Scientist: The target is a four helix bundle protein from Candidatus Bathyarchaeota archaeon.

Target sequence: MPRRPKTRKRKSGYMYFIADGISSRMNIEEIVKVVFSKGESYRRAAYIILEEVKRLAAMSGRTTPTYNITSDEMSEFIKRKFGRRRRSLAYKVLFEFLIPLGMMKYSPDEKRYFLSREFALALKRIGDSYLRWLETA

Starting minibinder: MEFLNVNPKEMSEDEAMELFFYLRYEFRKIKAARDDEESREEAEEIREIVRQLLDQPDFSEEFKQQLRDLLKDLEEYLQ

The two are predicted to dock like this:
């Protein structure tokens, strides 16, 4: 069955960048600007979540296998940084973008969120695939 | 299924909001997968949890509307 349109018009966004503007020395704010090329509030929310998860995990020494925090820590900082009115935006960005993109991972069994390398690995696979297409056709 | 051992009837709105976005994400994966008995059983579990969350008298109307929208999508899938 086809998906119904949402009650409000979805602001369509896609990743856009000029290749010459991409470098191996980009910081997380620059990376997020590329990923969320359209959507200032999503971009800002993504930046806050990624930075705060890393900061909290580093402060507590939880860096293995990757920087990670508990669900309680996530909930506490979302209330602090986003307030009650913007909690929904934060969780939406987390579960609809950061996790599917592989920038974050959630483990319901552990009640724990992890920063994830999968985003980088997926982009590498896209790049490798495009190079193979260029060379075999 | 890796559902949380949760009590929706005793959750605060903060706890329920995390659960809601997790359940919506899981349901999207269910819809993208092959429709089989296990997928339908998982969707039925999500539907029951969402129904219990909707019974909470203290949740905001805005959050309740999000729960109703998800419930409607679940019911269409399970029809």
């Amino acid at each position: 069955m086809p998906r119904r349109p949402k009650t409000r018009k979805r602001k369509s966004g896609y990743m856009y960048f000029i290749a010459d503007g991409i470098s191996s020395r980009m910081n997380i704010e620059e990376i997020v600007k590329v990923v969320f090329s359209k959507g200032e509030s999503y971009r800002r929310a993504a930046y806050i979540i990624l930075e705060e998860v890393k900061r909290l995990a580093a402060m507590s020494g939880r860096t293995t296998p990757t920087y990670n925090i508990t669900s309680d820590e996530m909930s506490e900082f979302i209330k602090r940084k986003f307030g009650r009115r913007r909690r929904s935006l934060a969780y939406k960005v987390l579960f609809e973008f950061l996790i599917p993109l592989g920038m974050m991972k959630y483990s319901p069994d552990e009640k724990r969120y992890f920063l994830s390398r999968e985003f980088a690995l997926a982009l590498k696979r896209i790049g490798d695939s495009y190079l193979r297409w260029l060379e075999t056709a | 299924m890796e559902f949380l051992n949760v009590n929706p009837k005793e959750m605060s709105e903060d706890e329920a909001m995390e659960l809601f976005f997790y359940l919506r994400y899981e349901f999207r994966k269910i819809k993208a997968a092959r429709d089989d008995e296990e997928s339908r059983e998982e969707a039925e579990e999500i539907r029951e949890i969402v129904r219990q969350l909707l019974d909470q008298p203290d949740f905001s109307e805005e959050f309740k509307q999000q729960l109703r929208d998800l419930l409607k999508d679940l019911e269409e899938y399970l029809q």

Colleague: The structures and binding effects here, however plausible, are computed rather than measured.

Scientist: What's the likely effect of Y22M, R24E and D73R?

Colleague: Likely a loss in binding. On the binder's first helix, Met22 keeps tyrosine's contacts with target Phe95 and Tyr106 but misses Pro108. Binder Arg24 forms a salt bridge with target Glu96, whereas Glu24 puts like charges together, and binder Arg28 loses its bridge there too. Position 73 makes no steady contact. The starting sequence remains the working design.

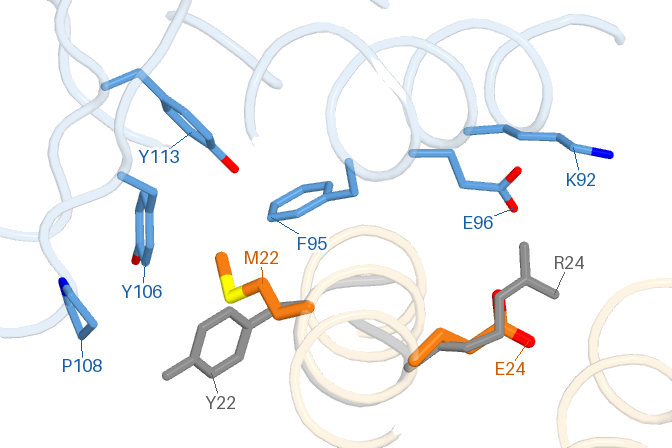
Y22M and R24E near target Phe95, Glu96, Tyr106 and Pro108, with old side chains gray, new ones orange and target residues blue. Each close-up shows one of several predicted models, with close polar atoms joined by dashes; only those that persist from model to model count as bonds in the text.

Scientist: So if I introduce F21W, Q65G and K72R, does binding go down?

Colleague: No, it's predicted to rise, and this mutant becomes the working design. Like phenylalanine, binder Trp21 lies against target Tyr91, Lys92 and Phe95, but it also reaches Glu96 and hydrogen-bonds to Ser88. Binder Arg28 loses its Glu96 bridge. The third-helix edits make no steady contact, so the larger ring is the plausible contributor, though it isn't isolated.

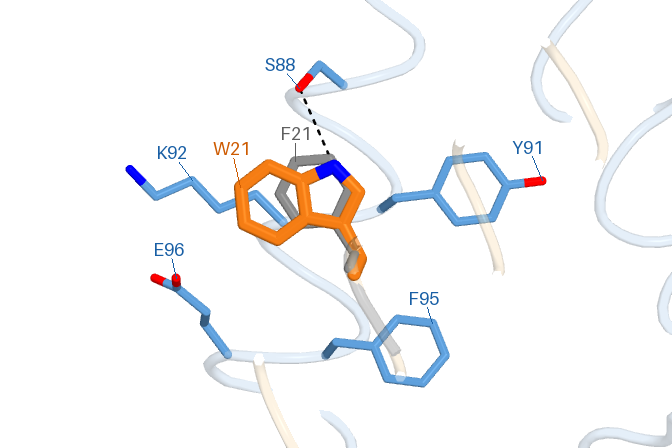
F21W among target Ser88, Tyr91, Lys92, Phe95 and Glu96.

Scientist: Label the E13A, E18D, Y22I mutant as gain, loss or neutral.

Colleague: A large predicted loss, with no reliable placement on the target. In the working design, Glu13 pairs with target Arg87, Glu18 hydrogen-bonds to target Ser71 and Tyr113, and Tyr22 covers target Phe95, Tyr106 and Pro108. Removing a charge, shortening an acid and dropping a ring could each matter.

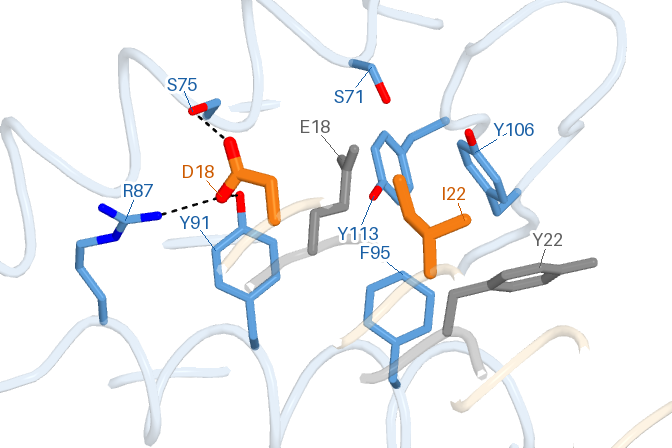
E18D and Y22I near target Ser71, Tyr91, Phe95, Tyr106 and Tyr113.

Scientist: Do D14T, E18V and R28E favour or disfavour binding?

Colleague: They're predicted to disfavour it strongly, again leaving no dependable pose. Threonine lacks the charge that pairs binder Asp14 with target Lys79 and Arg87, and valine can't make binder Glu18's hydrogen bonds. Binder Arg28 only grazes the target, but an acid there might repel target Glu96.

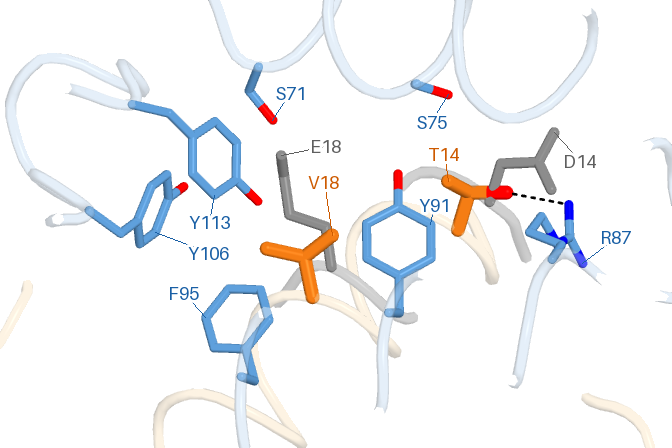
E18V and D14T near target Ser71, Arg87, Tyr91 and Tyr113.

Scientist: What should I expect from E13L, M17E and E18D?

Colleague: Likely a large loss. Binder Leu13 gives up the bridge to target Arg87. Binder Glu17 takes it over but forfeits methionine's packing on target Ser88 and Tyr91. Binder Asp18 retains the hydrogen bonds, yet trades target Tyr91 for Tyr106. Poorer cover of Tyr91 may be part of the cost.

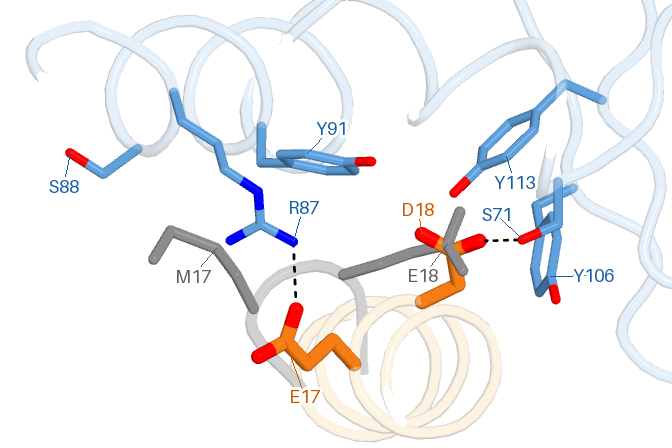
E18D and M17E near target Ser71, Arg87, Ser88, Tyr91, Tyr106 and Tyr113.

Scientist: If I introduce D14F, Y25I and D69N, does binding go down?

Colleague: Yes, it's predicted to drop, and the binder shifts. Its Phe14 rests on target Arg87 and Tyr91, without aspartate's salt bridges. Its Ile25 holds target Ile99 and Pro100 but loses Phe95, while position 69 stays out of contact. New contacts with target Pro108 and Lys111 apparently don't compensate.

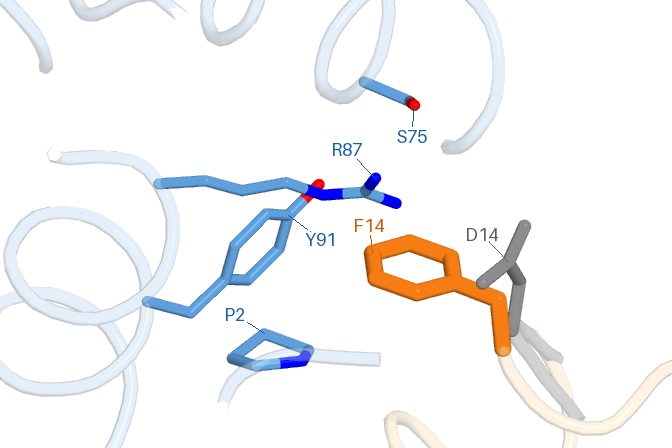
D14F near target Ser75, Arg87 and Tyr91, with the old binder laid onto the new pose.

Scientist: Gain, loss or neutral for N7P, M17I and L70F?

Colleague: A predicted gain, making this the working design. Binder Ile17 covers target Ser88 and Tyr91 as methionine does, and neither loop position 7 nor third-helix position 70 makes steady contact. Elsewhere, binder Phe3 meets target Pro108 and Arg28 regains its bridge to target Glu96, though binder Gln66 loses a hydrogen bond to target Ser88. No single edit can take the credit.

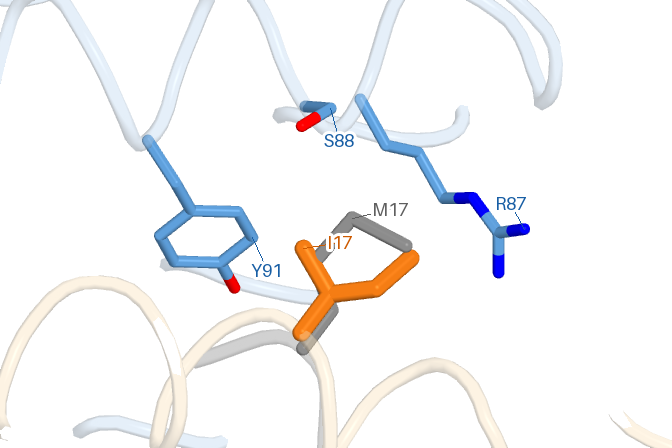
M17I beside target Arg87, Ser88 and Tyr91.

Scientist: Comment on whether E62Q and Q66E favour binding.

Colleague: They're predicted to neither help nor hurt, so they aren't kept. On the binder's third helix, Glu66 hydrogen-bonds to target Ser88, which glutamine only brushes, and Gln62 comes just within reach of target Arg85. An added hydrogen bond needn't bring a net benefit.

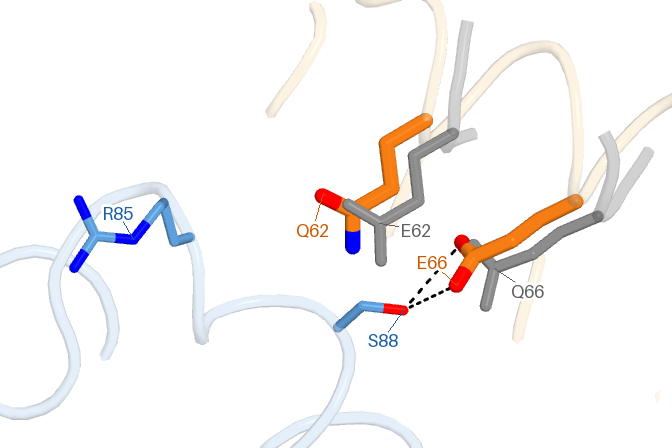
Q66E and E62Q near target Arg85 and Ser88.

Scientist: What's the likely effect of D14E and Y25R?

Colleague: Likely a large loss, with no trustworthy pose. Binder Glu14 keeps the charge facing target Lys79 and Arg87 but lengthens the side chain. Binder Arg25 replaces the ring covering target Phe95, Ile99 and Pro100, a greasy patch that probably suits a charge poorly. Either edit could be responsible.

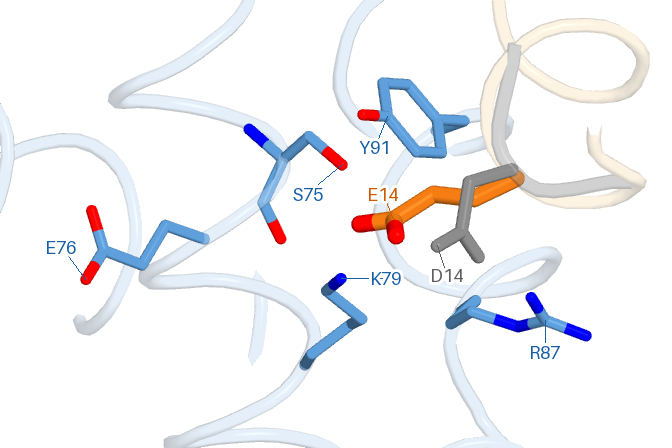
D14E near target Lys79, Arg87 and Tyr91, with the mutant laid onto the earlier design's pose.

Scientist: So with E18D alone, does binding go down?

Colleague: Yes, sharply in the prediction, and the placement becomes uncertain. Binder Glu18 hydrogen-bonds to target Ser71 and Tyr113 while lying against Tyr91 and Tyr113. Aspartate has the same charge but is one carbon shorter, so it probably can't do both jobs fully. This edit could account for much of the loss in the earlier mutants carrying it.

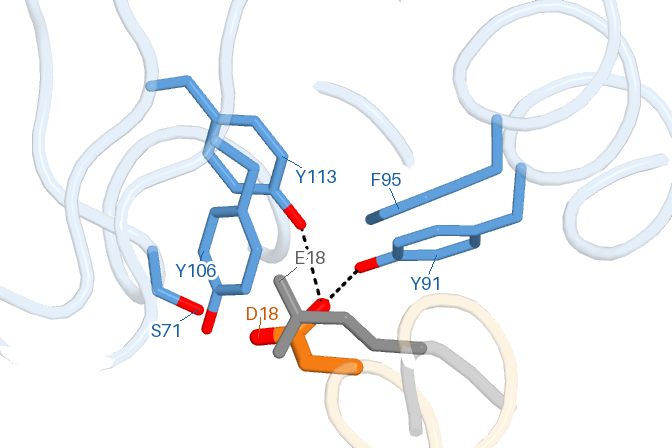
E18D among target Ser71, Tyr91, Tyr106 and Tyr113.

Scientist: How would you label W21N?

Colleague: A large predicted loss, without a credible pose. Asparagine can donate a hydrogen bond, but it can't replace the broad ring that binder Trp21 spreads across target Tyr91, Lys92, Phe95 and Glu96. Since phenylalanine also supports an interface, aromatic bulk seems to be what matters.

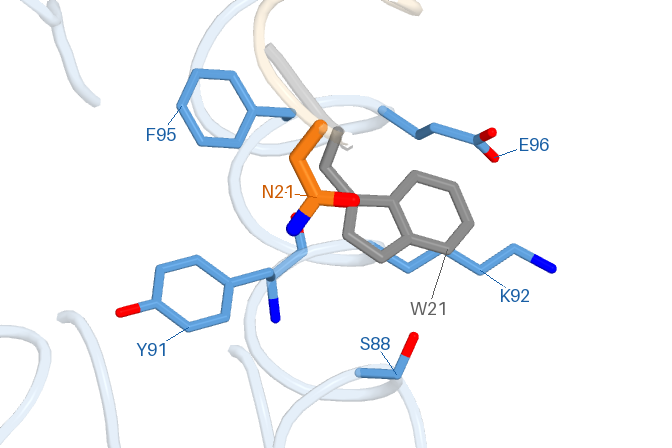
W21N near target Ser88, Tyr91, Lys92 and Phe95, with the mutant laid onto the earlier design's pose.

Scientist: Do S60D and Q66E favour or disfavour binding?

Colleague: They favour it in the prediction, and both enter the working design. Binder Glu66 again hydrogen-bonds to target Ser88, while loop position 60 has no steady contact before or after. Q66E was neutral alongside E62Q, so that bond alone doesn't explain the difference.

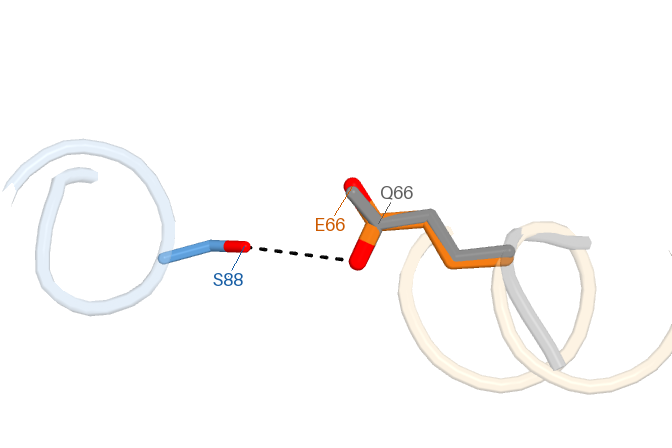
Q66E beside target Ser88.

Scientist: What are I17P and Y22N likely to do?

Colleague: A large loss is likely. Binder Pro17 touches target Arg87 and Ser88 as well as isoleucine's Tyr91, but proline lacks the backbone hydrogen a helix needs and may distort it. Binder Asn22 keeps target Phe95 and loses Tyr106 and Pro108. Binder Glu13's bridge to target Arg87 also goes.

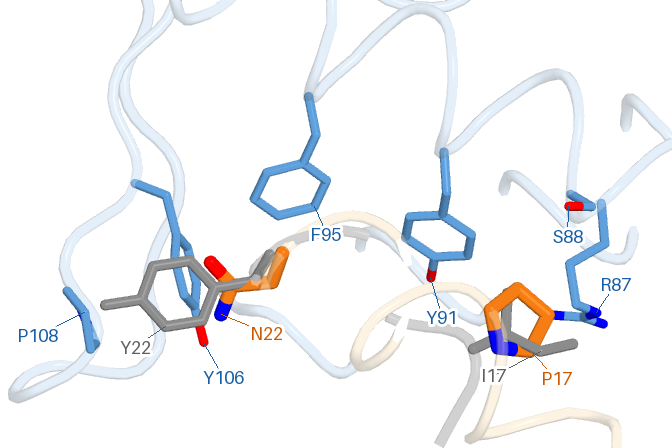
Y22N and I17P near target Arg87, Tyr91, Phe95, Tyr106 and Pro108.

Scientist: If I introduce Y22L and R24K, does binding drop?

Colleague: Yes, it's expected to. Binder Leu22, like methionine, reaches target Phe95 and Tyr106 but misses Pro108. Binder Lys24 stays positive yet loses arginine's bridge to target Glu96. Both conservative edits may fall short in reach.

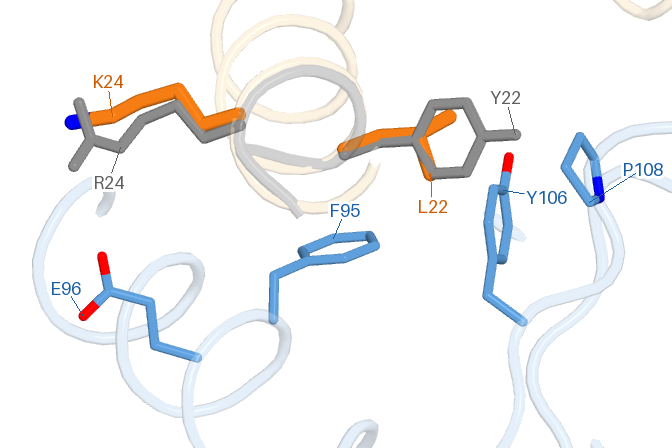
Y22L and R24K near target Phe95, Glu96, Tyr106 and Pro108.

Scientist: Label F3I, E13P and E66R as gain, loss or neutral.

Colleague: A large predicted loss. In the binder's opening loop, Ile3 loses phenylalanine's contact with target Pro108. Binder Pro13 gives up glutamate's bridges to target Arg84 and Arg87. Binder Arg66 still hydrogen-bonds to target Ser88, so the other edits are the more obvious suspects.

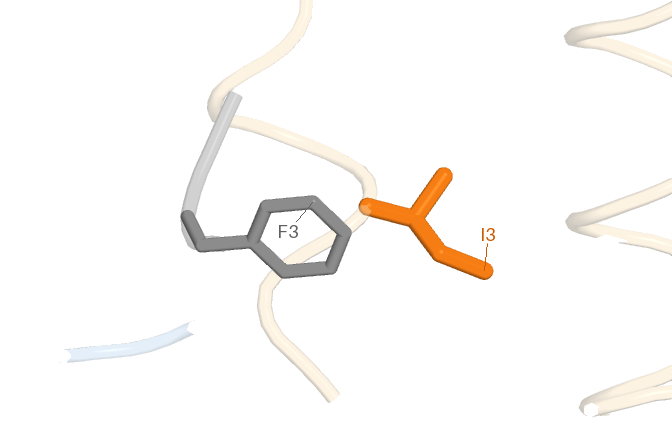
F3I, with the old binder laid onto the new pose and no target residue close enough to draw.

Scientist: Does F20N favour or disfavour binding?

Colleague: It's predicted to favour binding and joins the working design. Neither residue at this first-helix position touches the target steadily. Binder Ile17 gains contact with target Arg87 and Ser88, while binder Arg24 loses its bridge to target Glu96. The helix may settle differently, but the contacts offer no clear explanation.

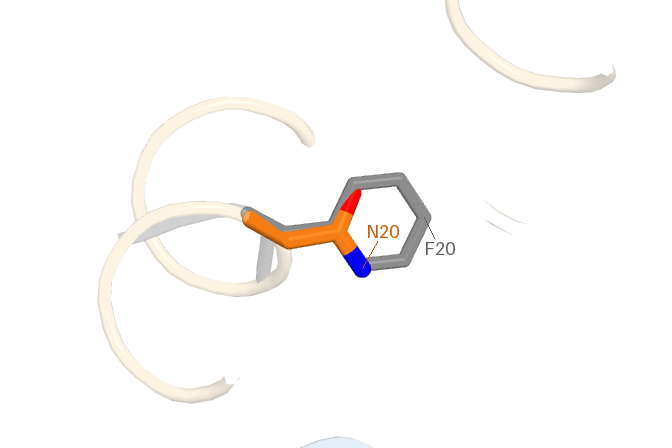
F20N, with no target residue close enough to draw.

Scientist: Which design comes out best overall?

Colleague: That one, carrying N7P, M17I, F20N, F21W, S60D, Q65G, Q66E, L70F and K72R. It's predicted to bind far better than the start, with a confidently modelled interface.

Final sequence: MEFLNVPPKEMSEDEAIELNWYLRYEFRKIKAARDDEESREEAEEIREIVRQLLDQPDFDEEFKGELRDFLRDLEEYLQ

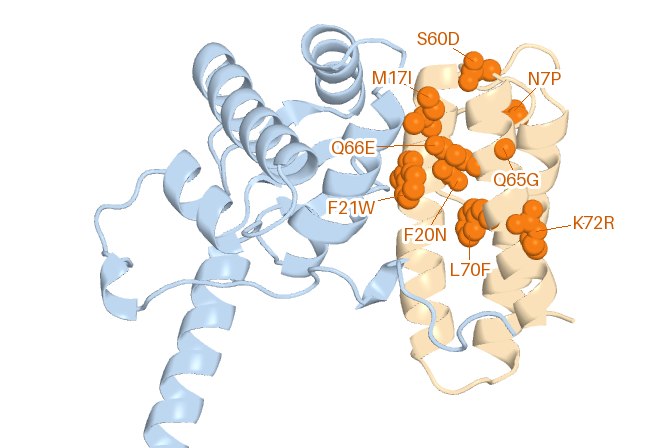
The final complex, with the target pale blue, the binder pale orange and side chains that differ from the start as orange spheres.

Scientist: So what does this target want from a binder?

Colleague: The predictions favour a helix with acids at one end and aromatics further along. Binder Glu13 and Asp14 meet target Arg87, with Asp14 also pairing with Lys79. Position 18 needs glutamate's length for target Ser71, Tyr91 and Tyr113, and position 17 suits a hydrophobic side chain over target Tyr91. Binder Trp21, Tyr22 and Tyr25 surround target Phe95. At the edges, binder Phe3 covers target Pro108, Arg28 pairs with target Glu96, and Glu66 hydrogen-bonds to target Ser88.

The clearest things to avoid are shortening binder Glu18 and swapping Trp21 for a small polar residue. On the weaker evidence of combined edits, the predictions also disfavour losing the rings at 22 and 25, removing the acids at 13 and 14, placing acids opposite target Glu96, and putting proline in the binding helix.